# A minibinder against a Sarumanvirus glycosylhydrolase

## The starting design and its site

The starting design was a 90-residue minibinder that sat against several strands and a helix of its target, a glycosylhydrolase family 32 protein from Sarumanvirus, or possibly one domain of it. All structures and binding effects described here were computed, and none was measured.

Target sequence: MRYHPKPHMKFQQGRWTVRGTCGMQQRPRTTVHRTLDGAIGRVHAMLSANRMVRHPGTGCPRTAAQIREKPHFRPWAGRVQQLDGSYEWETGYEIFYLLGNQSRVRRNFHSTLVEVRRHLMQIETYNARRENERQGNRAVGR

Starting binder sequence: EDYVSLRLTGSDPDTARVVIARGDTRRAATIPELARMAGGVSTAELYERMARLQRELERNPFSLTREEMIALLRRNGLAALAEFIERYVR

The predicted pose of the binder on its target:
């Protein structure tokens, strides 16, 4: 009932509209887009959110030891509250990581896998540099 | 808990949004909404300030507390977004 979302896209009155339920929304919403690419992006976001509702996140799915070995990411969907108080469903990815020897698992979100990949590379580069500094390699002579 | 992330989404200043995340909280405001809050800054100028800041954050993607983000936004001419975070992203 709350997640039977077949997004419906059509061209109407000179604009593209997308209608459907998204994730845990109780009723359909309609969005209007000036371009086809915008509407297709919205449809993909809704489809991704609806897949994620079948497997809702319950927090970090990995232990701190596993996150220290390597960062983790997963699909994410949830409500984003707008300035006017209304909610929109958004989809994307959460990443979970540790920086250096810090003990607190950090959490960020991105809308695309490209952004996820970029951020994971930055984290890995940072952690490798900090590890090399701790080992004192080459320059310290120990 | 203490960390806040932000992202500018969209390439059209008239429809672009900034999405703010803290823990499980997600809040958004459009560039036009933020420009109205600011009063004296056009949508185009606000968009450009935000786009420039996002490029800087991509070079330093880590460890911005709520207070650090608020301060960064203010010194980059994004006081309306700083106020949005202060008011709506607790």
């Amino acid at each position: 009932m709350r997640y039977h979302p077949k997004p419906h896209m059509k061209f109407q009155q000179g604009r593209w509209t997308v209608r459907g339920t998204c994730g845990m929304q109780q009723r359909p919403r309609t969005t209007v887009h000036r371009t086809l690419d915008g509407a297709i992006g919205r449809v993909h976001a809704m489809l991704s959110a609806n897949r994620m509702v079948r497997h809702p996140g319950t927090g970090c799915p990995r232990t701190a030891a596993q996150i220290r070995e390597k960062p983790h990411f997963r699909p994410w969907a949830g409500r984003v509250q707008q300035l006017d108080g209304s909610y929109e469903w958004e989809t994307g990815y959460e990443i979970f990581y540790l920086l250096g020897n810090q003990s607190r698992v950090r959490r960020n979100f991105h809308s695309t896998l490209v952004e996820v990949r970029r951020h994971l590379m930055q984290i890995e580069t940072y952690n490798a540099r900090r590890e090399n500094e701790r080992q004192g390699n080459r320059a310290v002579g120990r | 808990e203490d960390y806040v992330s932000l992202r500018l989404t969209g390439s059209d200043p008239d429809t672009a949004r900034v999405v703010i995340a803290r823990g499980d909280t997600r809040r958004a405001a459009t560039i036009p909404e933020l420009a109205r809050m600011a009063g004296g800054v056009s949508t185009a100028e606000l968009y450009e300030r935000m786009a420039r800041l996002q490029r800087e954050l991509e070079r330093n993607p880590f460890s911005l507390t709520r207070e650090e983000m608020i301060a960064l936004l203010r010194r980059n001419g994004l006081a309306a977004l700083a106020e949005f975070i202060e008011r709506y992203v607790r």

The binder's third strand paired with a target strand, with backbone hydrogen bonds running from binder R26 and A28 to target Q81 and L83. Binder E33, F84 and Y88 gathered around that leucine, while binder R7, V19 and A21 covered target F109. In the loop after the binder's second helix, P61 and F62 rested on the target helix, and F62 also reached target Y97 and L99. Salt bridges were scattered around these patches.

Each candidate carried one or more replacements in the binder and was compared with the running best from which it was made.

## The L83 patch and the target helix

Predicted affinity fell with Y88->R. The tyrosine, in the binder's fourth helix, had lain against target L83, and the arginine candidate could not be placed on the target with confidence. A flexible, charged side chain was probably a poor substitute for a ring beside a leucine.

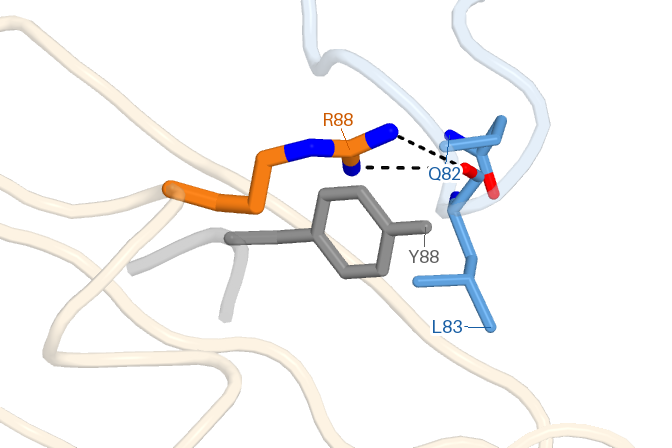
Binder Y88->R near target Q82 and L83, with the old side chain in gray, the new one in orange and target residues in blue. Throughout, dashed lines are the polar contacts of just the one model drawn; the text counts only contacts that most of the models share.

A28->D + P61->L was predicted to be severely damaging. Binder A28 had paired through its backbone with target Q81 and L83, and binder P61 had touched target H119 and Q122. No reliable binding arrangement emerged. Aspartate tends to suit strands poorly and leucine lacks proline's rigidity, so either replacement could have been responsible.

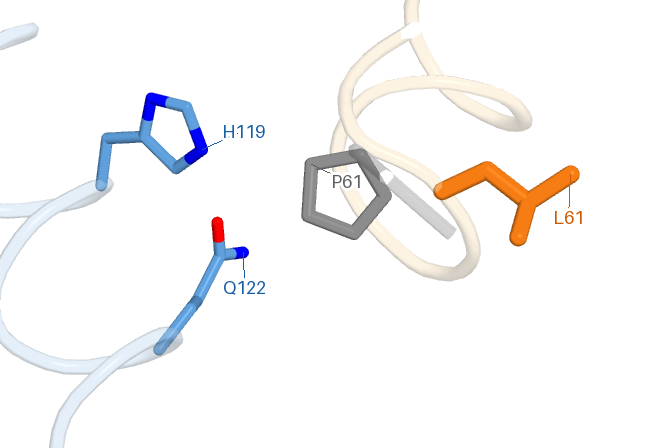
Binder P61->L, overlaid on the earlier design's pose, with target H119 and Q122.

With E58->R, predicted affinity rose, and this candidate became the running best. The glutamate, in the second helix, had offered only a backbone hydrogen bond to target Q122. Arginine kept it, formed a salt bridge with target E115, and met target R118 through packing and a backbone hydrogen bond. These gains apparently outweighed the like charge of R118. Elsewhere, binder R7 and R17 gained salt bridges to target E90 and E88, respectively, while binder V19 and A21 came away from target F109.

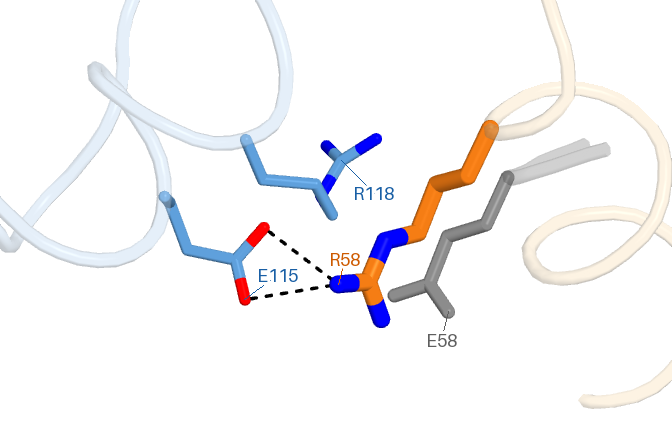
Binder E58->R with target E115 and R118.

Y88->H was predicted to be tolerated, with no clear change in affinity, and was not carried forward. Histidine leaned on target L83 as tyrosine had, and the backbone of binder P61 picked up a hydrogen bond to target Y97. Set beside the arginine result, this suggested that a flat ring suited the position, even a smaller one.

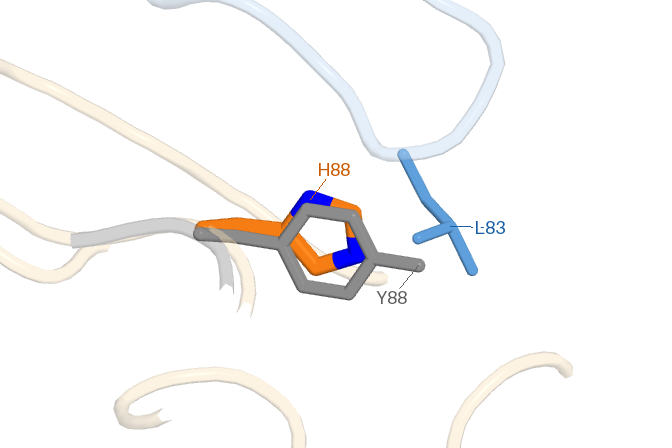
Binder Y88->H with target L83.

## The binder's sheet and surrounding loops

Predicted affinity decreased after D24->R. In the loop before the third strand, the aspartate had formed a salt bridge with target R107, despite lying near the acidic target E94. Arginine gave up that bridge and came close to target R74, so the charge reversal probably traded an attraction for a repulsion.

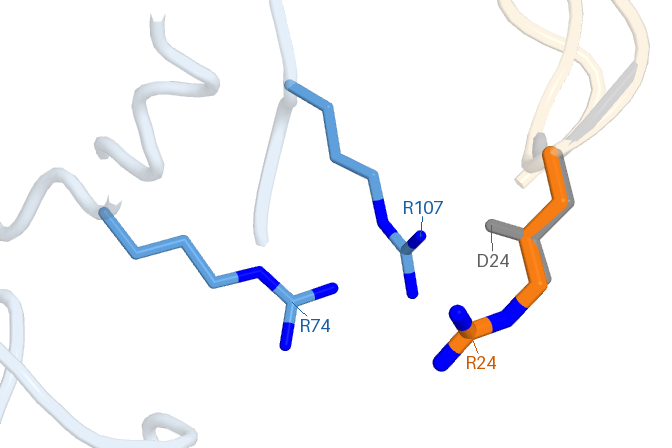
Binder D24->R with target R74 and R107.

The candidate V19->S + P61->Y showed a steep fall in predicted affinity. In the running best, binder V19 in the second strand had only grazed target V80 and E90, as binder P61 had grazed target L99 and Y126. Such light contacts did not explain the loss, and the candidate's placement was uncertain. Removing a strand-favoring valine or a loop-stiffening proline may have disturbed the binder's own shape.

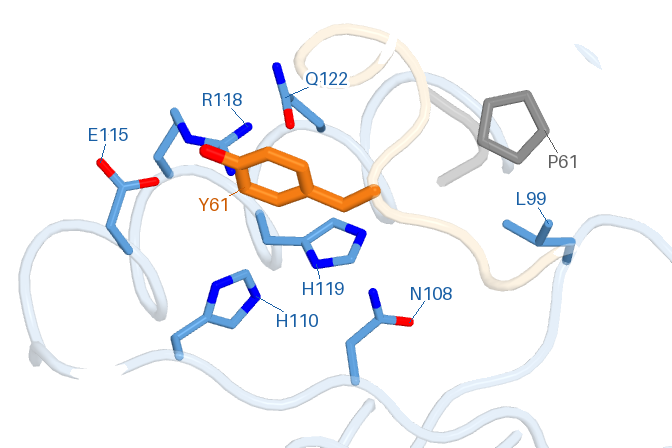
Binder P61->Y, overlaid on the earlier design's pose, among target residues including L99, N108, H119 and Q122.

R27->N + R58->N lowered predicted affinity sharply. Binder R27, in the third strand, had rested on target Q81 and hydrogen-bonded to its backbone, while binder R58 had engaged target E115, R118 and Q122. Asparagine has neither the reach nor the charge of arginine, but no dependable complex was obtained, and the two effects could not be separated.

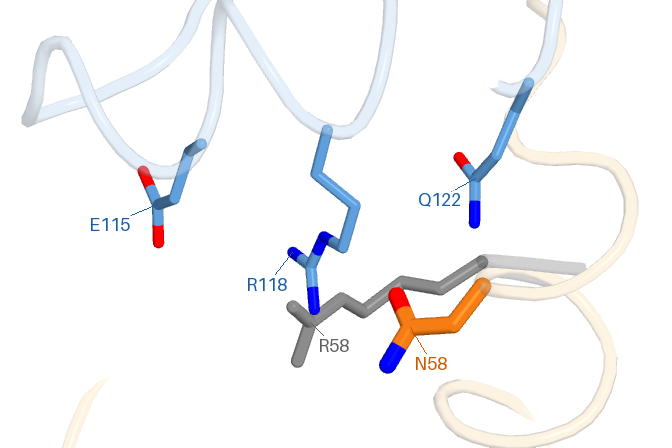
Binder R58->N with target E115, R118 and Q122.

R7->Q, in the first strand, was predicted to be damaging. Arginine had combined a salt bridge to target E90 with packing against target F109, whereas glutamine touched only target S111. Binder R17 also lost its bridge to target E88, and binder R26 its backbone pairing with target Q81. New contacts from binder S5 to target N108 and F109 did not compensate, suggesting that the long, positive side chain mattered here.

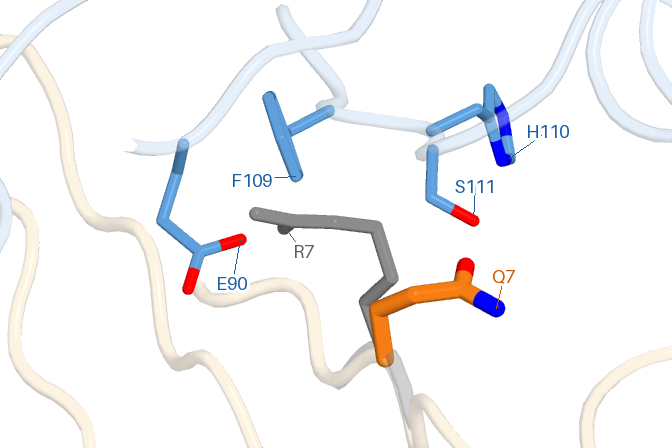
Binder R7->Q with target E90, F109, H110 and S111.

A large decrease in predicted affinity followed Y3->R. The tyrosine, in the binder's N-terminal loop, had lain against target R104 and R106. An aromatic ring can stack on arginine side chains, whereas another positive charge would probably be repelled, although the new complex was too uncertain to confirm this.

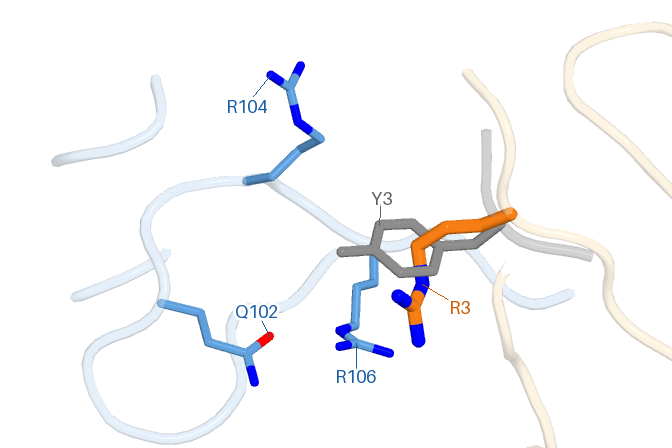
Binder Y3->R, overlaid on the earlier design's pose, with target Q102, R104 and R106.

With D24->S, predicted affinity fell. Serine only brushed target R107, where aspartate had made a salt bridge. Since a neutral and a positive replacement had both fared worse, the negative charge seemed worth keeping even with target E94 nearby.

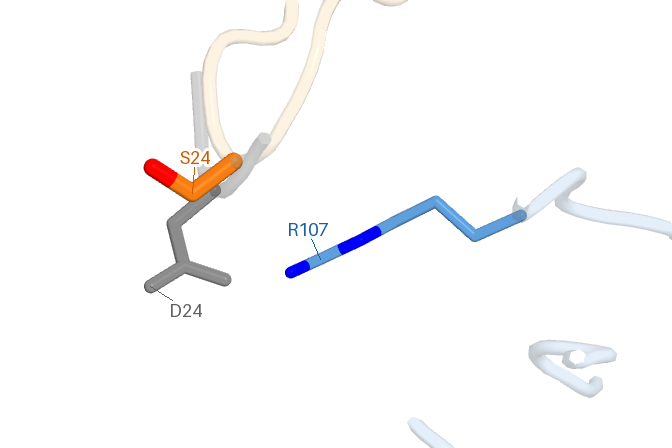
Binder D24->S with target R107.

G23->Y + R27->N was predicted to be highly damaging. Binder G23 had sat in a loop at the edge of target R107, binder R27 had held target Q81, and the candidate found no convincing position on the target. The loop may have needed glycine's flexibility. R27->N had now appeared in two poor candidates, but never alone, so its share remained unknown.

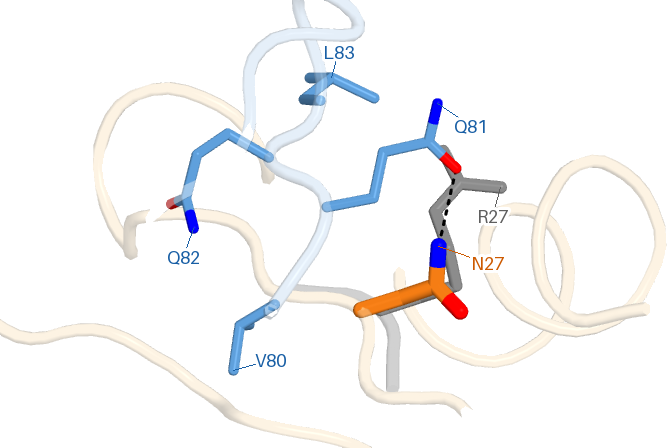
Binder R27->N with target V80, Q81, Q82 and L83.

Predicted affinity decreased with R26->N, in the third strand. Asparagine preserved the backbone pairing with target Q81 and the contact with target V80, but lost the arginine's packing on target W76 and its salt bridge to target E94. The side chain's length and charge thus appeared to add something beyond strand pairing.

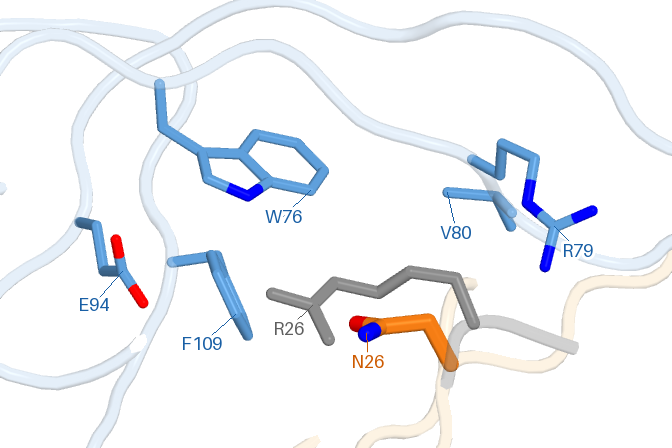
Binder R26->N with target residues including W76, V80 and E94.

S5->Q raised predicted affinity greatly and joined R58 in the running best. The serine, in the first strand, had scarcely reached target N108. Glutamine lay against target N108 and F109 and hydrogen-bonded to the F109 backbone, while the backbone of binder P61 gained a hydrogen bond to target Y97. The longer side chain probably spanned a gap and delivered its amide to the target's main chain.

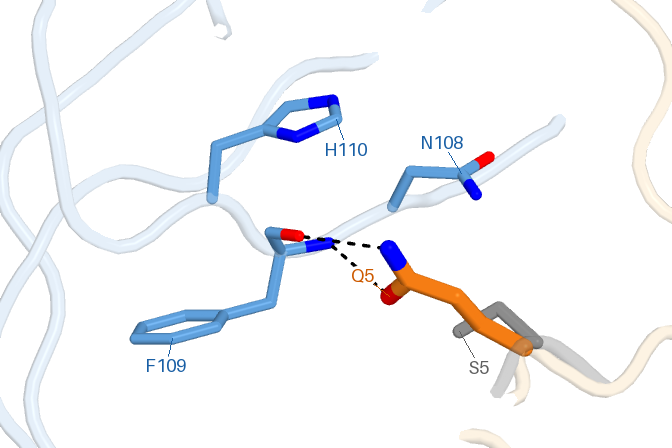
Binder S5->Q with target N108, F109 and H110.

## The surfaces around L99, L83 and F109

E1->Q + F62->Y left predicted affinity about level, and neither replacement was kept. At the binder's N-terminus, a glancing contact with target R104 became a backbone hydrogen bond. Binder Y62 rested on target L99 just as phenylalanine had, with no evident partner for its hydroxyl, and binder R26 slipped off target W76. The changes may have been minor or may have cancelled.

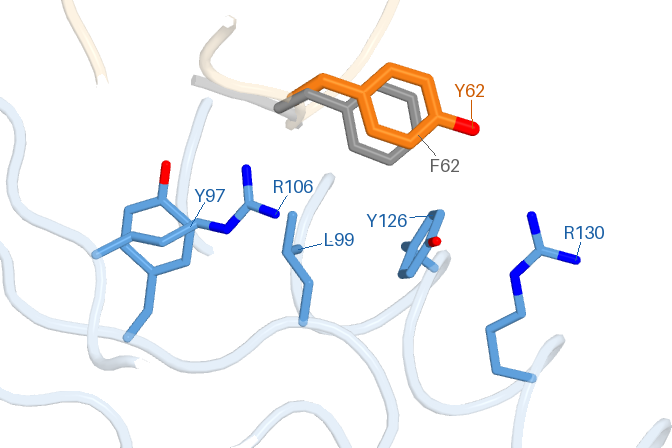
Binder F62->Y with target residues including Y97, L99 and Y126.

Predicted affinity fell steeply with E33->M, in the first helix. Both glutamate and methionine lay against target L83, so the contacts did not explain the result. A more hydrophobic side chain beside a leucine was no guarantee of improvement.

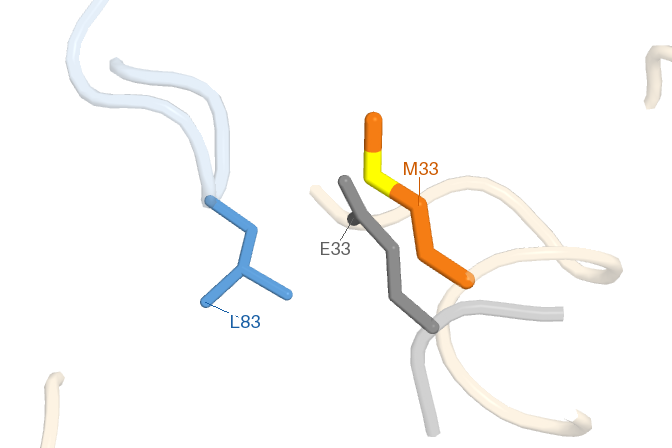
Binder E33->M with target L83.

R26->N + Y88->M was predicted to be very damaging. Binder N26 retained the contacts with target W76, V80 and Q81 but lacked the arginine's salt bridge, which in this running best went to target E90. Binder M88 made no lasting contact in place of the tyrosine's with target L83. R26->N alone had been unfavorable in an earlier design, and losing the ring may have added to the cost.

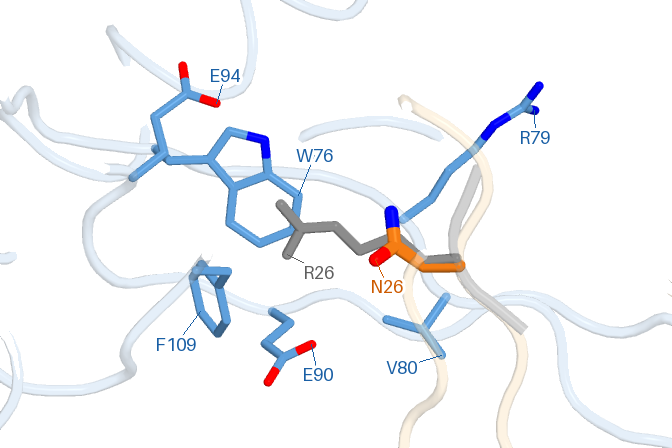
Binder R26->N with target residues including W76, V80, E90 and E94.

A21->H + F62->W was predicted to be advantageous, and both replacements entered the running best. In the second strand, histidine reached target F109, where alanine had no longer held a stable contact. Binder F62 had by then touched only target L99, whereas tryptophan spread across target Y97, L99, H119, Q122, I123 and Y126. Its larger ring system plausibly filled the space between the target's sheet and helix, though neither replacement was tested alone. Among other shifts, the backbones of binder G23 and P61 gained hydrogen bonds to target R107 and N108, respectively, and binder R58 lost its bridge to target E115.

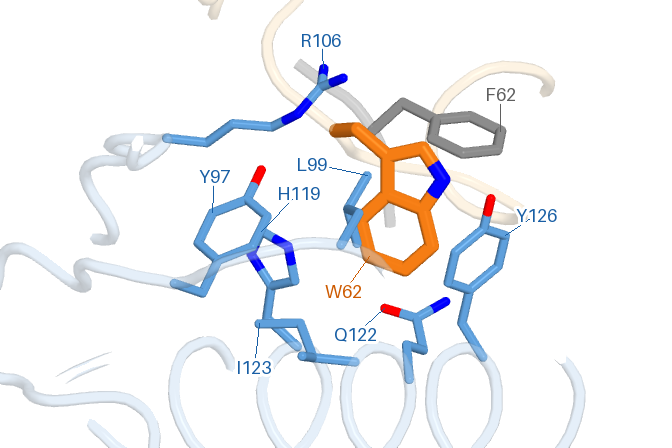
Binder F62->W with target residues including Y97, L99, H119, I123 and Y126.

Q5->N brought a large decrease in predicted affinity. Asparagine still touched target N108 and hydrogen-bonded to it, but lost both the packing and the backbone hydrogen bond at target F109. Binder Y3 also left target V105, and binder P61 lost its bond to target N108. Asparagine carries the same amide on a chain one carbon shorter, so reach was the likely difference, consistent with serine's poorer showing.

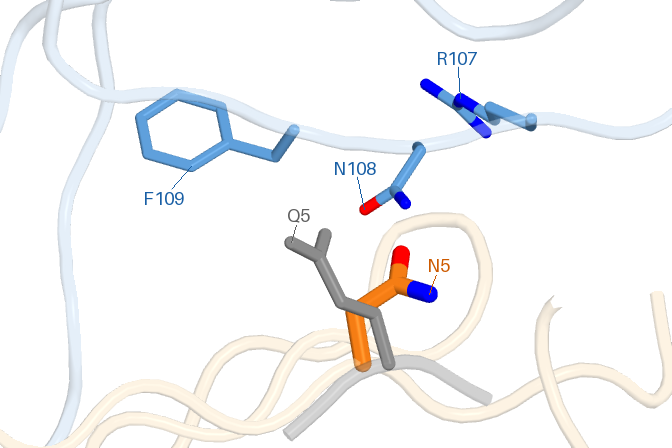
Binder Q5->N with target R107, N108 and F109.

## The whole interface

The best design overall carried S5->Q + A21->H + E58->R + F62->W. Its predicted affinity was far higher than that of the starting design, and its interface was modelled with confidence.

Final binder sequence: EDYVQLRLTGSDPDTARVVIHRGDTRRAATIPELARMAGGVSTAELYERMARLQRELRRNPWSLTREEMIALLRRNGLAALAEFIERYVR

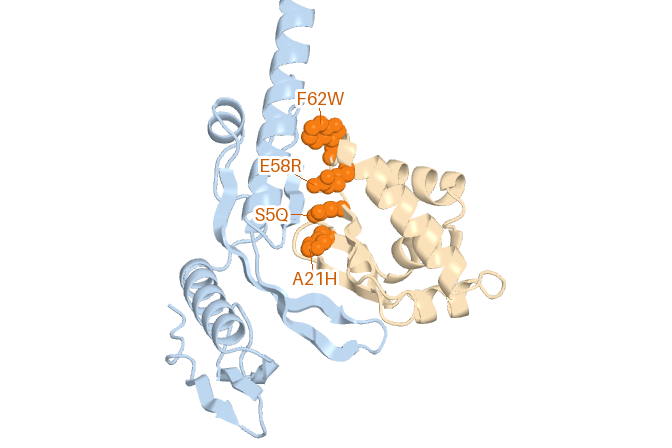
The final complex, with the target in pale blue, the binder in pale orange and the side chains that differ from the start as orange spheres.

The predictions favored a binder that paired its third strand with target Q81 and L83 and extended long side chains to the surfaces nearby. The clearest preference was for glutamine at binder position 5, long enough to reach the backbone of target F109. Histidine at binder position 21, against F109, and tryptophan at 62, between the target's sheet and helix, were favored as a pair. Rings also suited binder position 3, beside target R104 and R106, and position 88, where tyrosine or histidine covered target L83.

Charge preferences were local. On the binder, the predictions favored arginine at 7 and 26, near target E90 and E94, and at 58, against the target helix, along with aspartate at 24, facing target R107, and glutamate over methionine at 33. They disfavored shorter side chains at binder positions 5, 7 and 26, and arginine at 3, 24 and 88. Binder V19, G23, R27, A28 and P61 were changed only in paired replacements, all predicted to be severely damaging, so leaving them alone was the cautious choice.